# Interface edits in a minibinder against CheW

The target is the chemotaxis protein CheW from Pseudomonadota, an adaptor that couples chemoreceptors to the kinase CheA. The site consists mostly of β-strands, bordered by loops and a short stretch of helix.

Target sequence: MSAVVEANKSNQDLTTHNNGDRGVRSSDVLLQLVTFNLVGEEFGLPILDVREIIRMVDVTPVPHSPNFVEGVINLRGQILPVIDLRKRFGLDSSKADEDTRIVVVEINKNLIGLIVDGVNEVLRIPSETVNPAPQIVSSGIGAEYIQGIAHYNEKMIILVDLERVFSQDEMKNLANM

Starting binder, 74 residues: SRRRQIEILRRALNTLDGRLQAMIDYAGGGVPPPEEQEEYLDEILDAFDDEEDKRRYLLNFGLSEEDVEEVLSQ

Helix 2 of the binder lies across target residues I47, L48, V50 and I53 and reaches the strand running from V119 to R124, which helix 4 also meets. All structures and changes in binding described here are predictions rather than measurements. Each variant is made from, and compared with, the best design so far, called the template.

## 1. Q21→K + L59→D

Binder Q21, in helix 2, rests against target V122 and hydrogen-bonds to its backbone. L59, in helix 4, bonds through its own backbone to target R124. Relative to the template, the predicted outcome is a large loss of binding. The variant has no reliable pose, so contacts cannot explain the loss, and neither edit can be blamed alone.

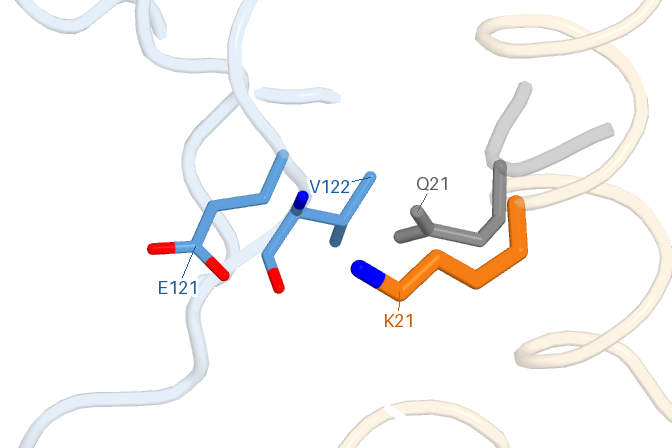
Q21→K beside target E121 and V122, with the old side chain gray, the new one orange and target residues blue. Throughout, dashed lines are the polar contacts of just the one model drawn; the text goes by what most predictions agree on, which may be fewer bonds.

## 2. M23→V

Binder M23, in helix 2, lies against target E52 and I53. The computed verdict on binding is that it worsens. No dependable pose emerges, but valine is shorter and β-branched, so it may reach the target strand poorly and suit the helix less well.

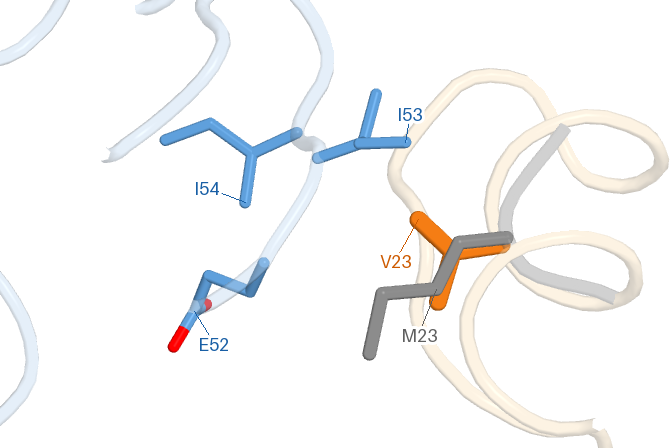
M23→V, overlaid on the template's pose, with target E52, I53 and I54.

## 3. Q21→Y

This edit alone replaces the glutamine bonded to the backbone of target V122. It is expected to leave the binder far less able to bind. The binder's placement is uncertain, though a bulky ring plausibly cannot fit where the slim amide meets the strand.

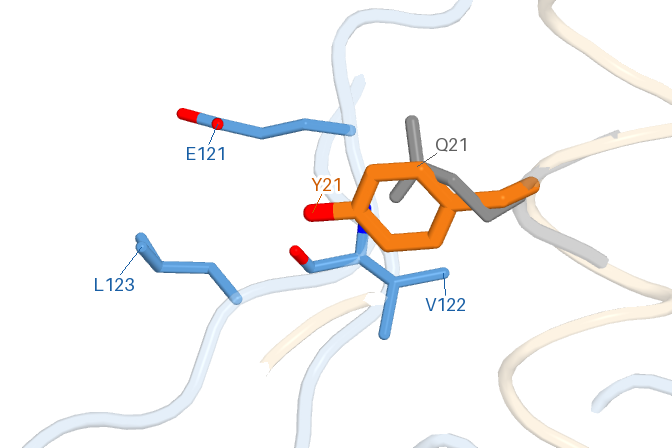
Q21→Y, overlaid on the template's pose, with target E121, V122 and L123.

## 4. N60→Q

Binder N60, in helix 4, also touches target V122 and hydrogen-bonds to its backbone. The edit yields a binder predicted to grip less firmly than the template. Its contacts cannot be assigned with confidence. Glutamine keeps the amide but adds a methylene, which suggests that reach matters here.

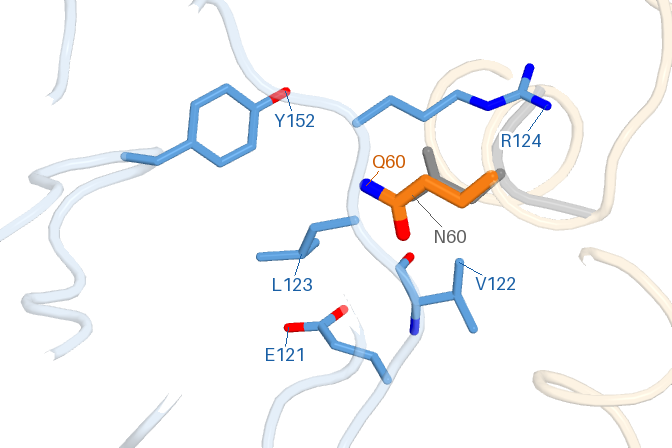
N60→Q with target E121 through R124 and Y152.

## 5. R56→Y + N60→D

Binder R56, in helix 4, has no lasting target contact, while N60 bonds to the backbone of target V122. The modelled outcome for the pair is a loss of binding, and no trustworthy pose results. Aspartate cannot donate a hydrogen bond as asparagine does, which may be the cost, but the tyrosine could also contribute.

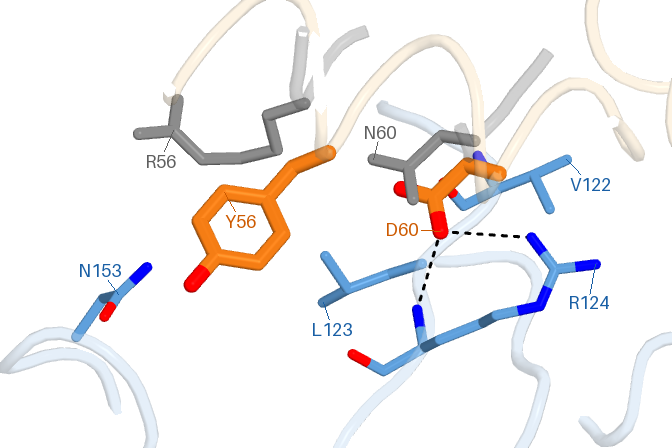
R56→Y + N60→D with target V122, L123, R124 and N153.

## 6. N60→I

Here the amide that meets target V122 gives way to a branched hydrocarbon. The prediction is that binding worsens. Again the pose is unresolved. Together with the glutamine and aspartate variants, this suggests that the position prefers a short, neutral amide able to pair with the target backbone.

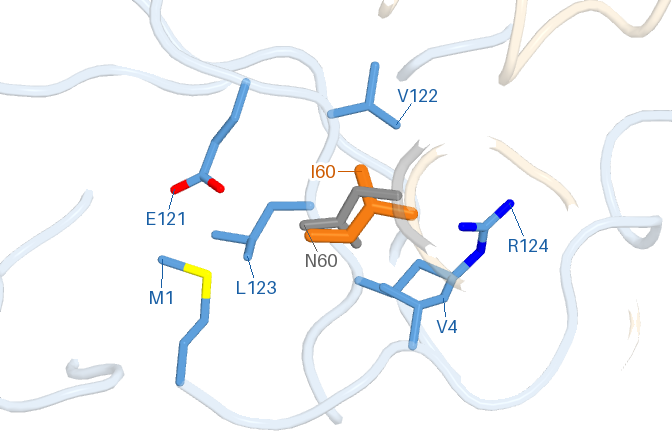
N60→I with target M1, V4 and E121 through R124.

## 7. R56→E

This edit reverses the charge of binder R56, which has no consistent partner on the target. The variant is predicted to be better able to bind, and it becomes the template. E56 makes no consistent contact here either, so contacts do not explain the gain. A longer-range electrostatic effect is one possibility.

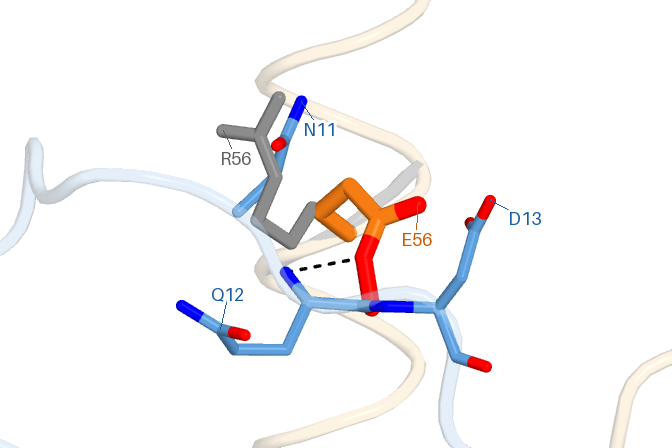
R56→E, with the earlier binder overlaid on the new pose, and target N11, Q12 and D13.

## 8. M23→N + A47→R

In this template, binder M23 leans on target E52, and binder A47, in helix 3, has no persistent target contact. The pair yields a binder computed to grip more firmly, and both edits carry forward. N23 sits against target I53 and hydrogen-bonds to its backbone, while R47 finds no regular partner. The new bond is a plausible cause, although this variant alone cannot separate the edits.

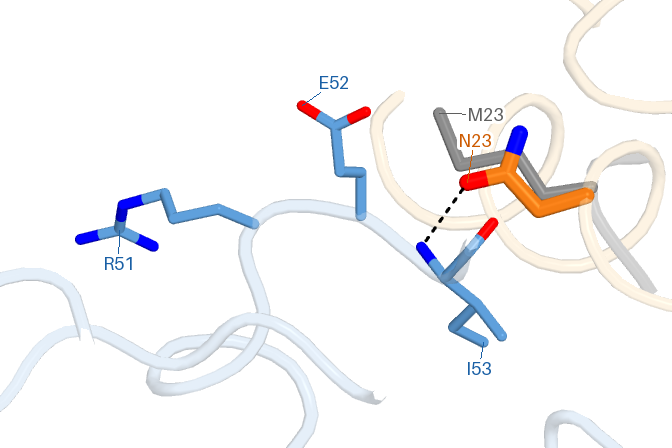
M23→N with target R51, E52 and I53.

## 9. L16→K + Y26→A

Binder L16, in helix 2, nestles against target I47 and L48, and the loop residue Y26 only grazes target R55. Against the template, the predicted outcome is a large loss of binding.

K16 still touches target I47 and bonds to the backbones of I47, L48 and V50, while the backbone of A26 bonds to R55. However, the pose shifts, and binder L20 and N23 both lose hold of target I53. The added polar contacts apparently do not repay the lost ones, though neither edit is tested alone.

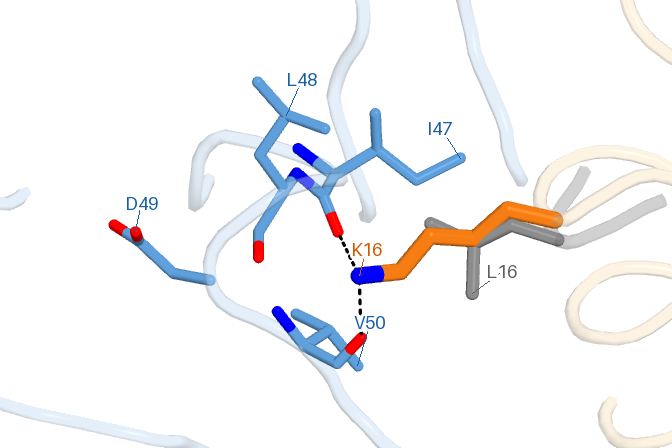
L16→K with target I47, L48, D49 and V50.

## 10. L20→R + N23→Y

Binder L20, in helix 2, sits among target I47, V50, E52 and I53, and N23 bonds to the I53 backbone. The verdict is that modelled binding worsens.

The binder adopts a different pose. R20 touches target I53, V119 and V122 and bonds to the V119 backbone, but comes close to the like-charged target R101. Y23 rests on target V122. A charge probably suits the leucine's largely hydrophobic niche poorly, and losing the asparagine may add to the cost.

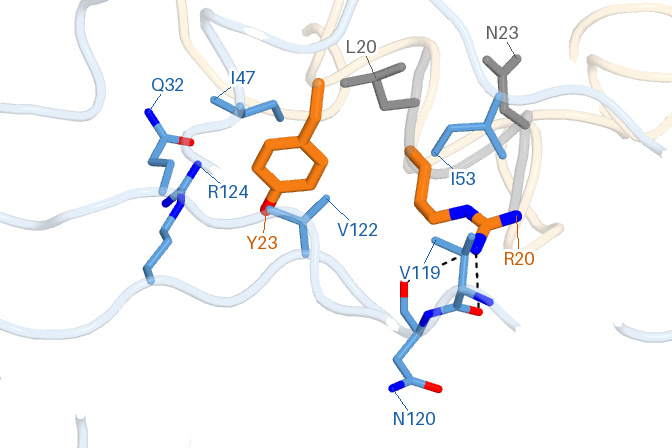
L20→R + N23→Y with target residues including I47, I53, V119 and V122.

## 11. N23→M

Methionine returns in place of the asparagine bonded to target I53, while binder R47 stays. This variant is expected to be less able to bind than the template. M23 lies against target E52 and makes no bond to I53. The comparison isolates position 23, showing that asparagine itself helps, probably through its hydrogen bond to the strand.

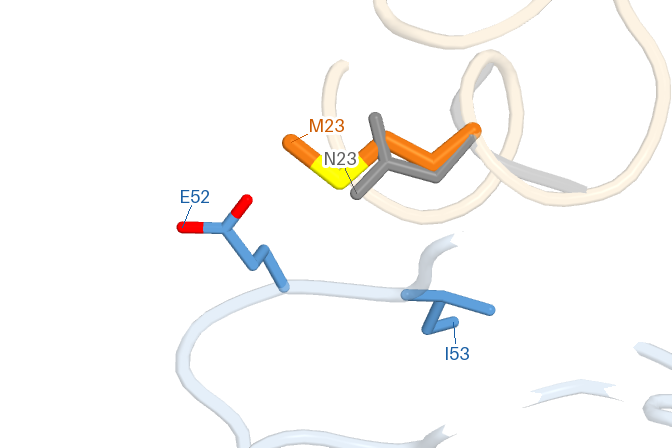
N23→M with target E52 and I53.

## 12. L16→N + L59→V

Binder L16 covers target I47 and L48, and the backbone of L59 bonds to target R124. The edits yield a binder predicted to grip far less firmly.

N16 only brushes target I47 and V50. V59 keeps the backbone bond and also presses against R124, and binder R19 gains a bond to the backbone of target R51. Lost hydrophobic packing at position 16 is the likelier cause, consistent with variant 9, although valine could also strain helix 4.

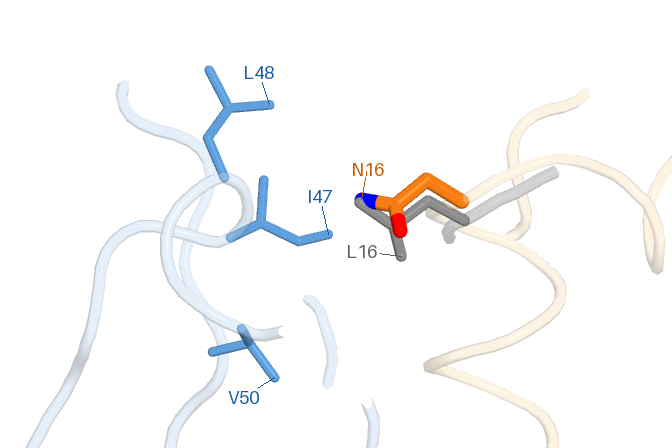
L16→N with target I47, L48 and V50.

## 13. L20→Y + N60→D

Binder L20 contacts target I47, V50, E52 and I53. In this template, N60 touches target V122 and L123 and bonds to the R124 backbone. The computed outcome is a large loss of binding.

The binder docks differently. Y20 lies against target V34, I53 and V119 through V122, bonding to the backbones of T35 and N120. D60 touches target I54 and bonds to the R55 backbone, but sits near the like-charged E52. The ring may be too large for the leucine's niche, and aspartate lacks the amide's donor, so either edit could displace the binder.

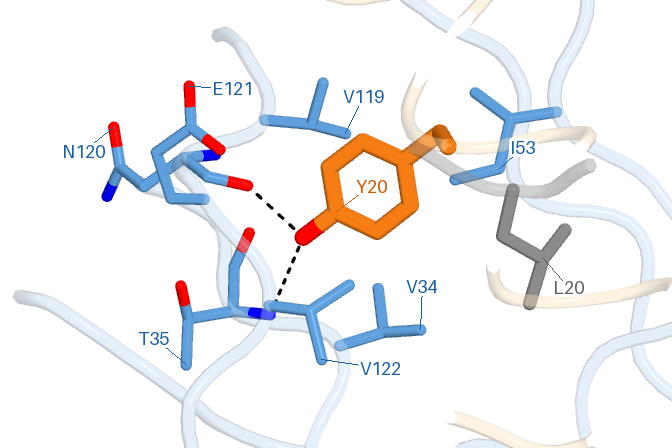
L20→Y with target V34, T35, I53 and V119 through V122.

## 14. L16→F + I24→L

Binder L16 meets target I47 and L48, while I24, two turns along helix 2, meets target I53, V119, N120 and E121. The verdict is weaker predicted binding.

In the changed pose, the two positions roughly trade places: F16 lies on target V119 and N120, and L24 on I47, V50, E52 and I53. Both edits preserve hydrophobicity, so shape probably matters at one or both positions.

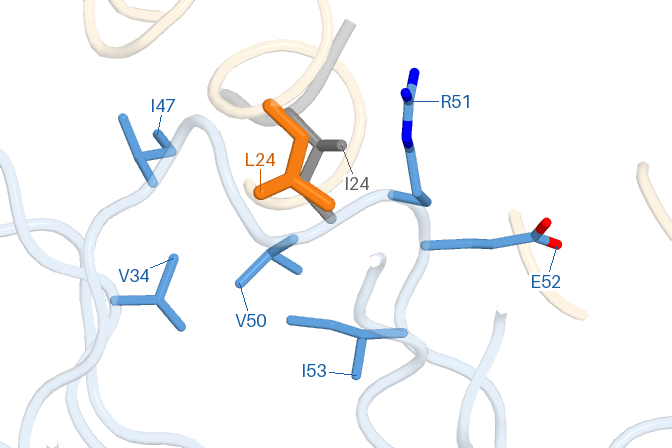
I24→L, with the earlier binder overlaid on the new pose, and target V34, I47 and V50 through I53.

## 15. D17→P

Binder D17, in helix 2, touches target I47, hydrogen-bonds to Q32 and forms a salt bridge with R124. The variant is predicted to be far better able to bind, and it becomes the template.

P17 keeps only the I47 contact. Elsewhere, binder R19 gains a bond to the backbone of target R51, L59 settles against target R124, and N60 leaves target V122. Proline often fits near the start of a helix and may stiffen this one, while removing the salt bridge may free R124 to meet L59.

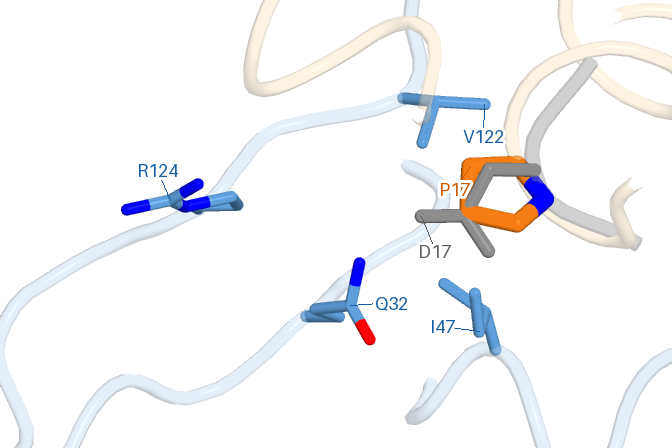
D17→P with target Q32, I47, V122 and R124.

## The resulting design

The best design carries D17→P + M23→N + A47→R + R56→E. Its predicted binding is far better than that of the starting binder, and its interface is modelled with confidence.

Final sequence: SRRRQIEILRRALNTLPGRLQANIDYAGGGVPPPEEQEEYLDEILDRFDDEEDKREYLLNFGLSEEDVEEVLSQ

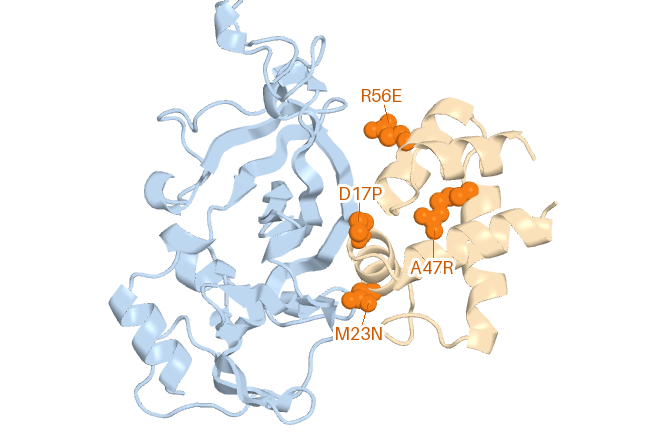
The whole complex, with the target pale blue, the binder pale orange and side chains that differ from the start as orange spheres.

## What CheW wants from a binder

The predictions favor an aliphatic face on binder helix 2, with L16 on target I47 and L48, L20 among I47, V50 and I53, and I24 between I53 and the V119 strand. The evidence for these three comes from paired edits. Proline is strongly favored over aspartate at binder position 17.

Around this face, the predictions favor neutral amides that bond to the target backbone: Q21 to V122, N23 to I53 and N60 to R124. Binder L59 adds packing against target R124. Glutamate is favored over arginine at position 56, although its hydrogen bond to target Y152 appears only in the final model.

The predictions argue against swapping those amides for longer, bulkier or nonpolar side chains and, less directly, against charged, polar or aromatic replacements on the aliphatic face. Variants that move the binder off this arrangement fare worse, even when they make new hydrogen bonds.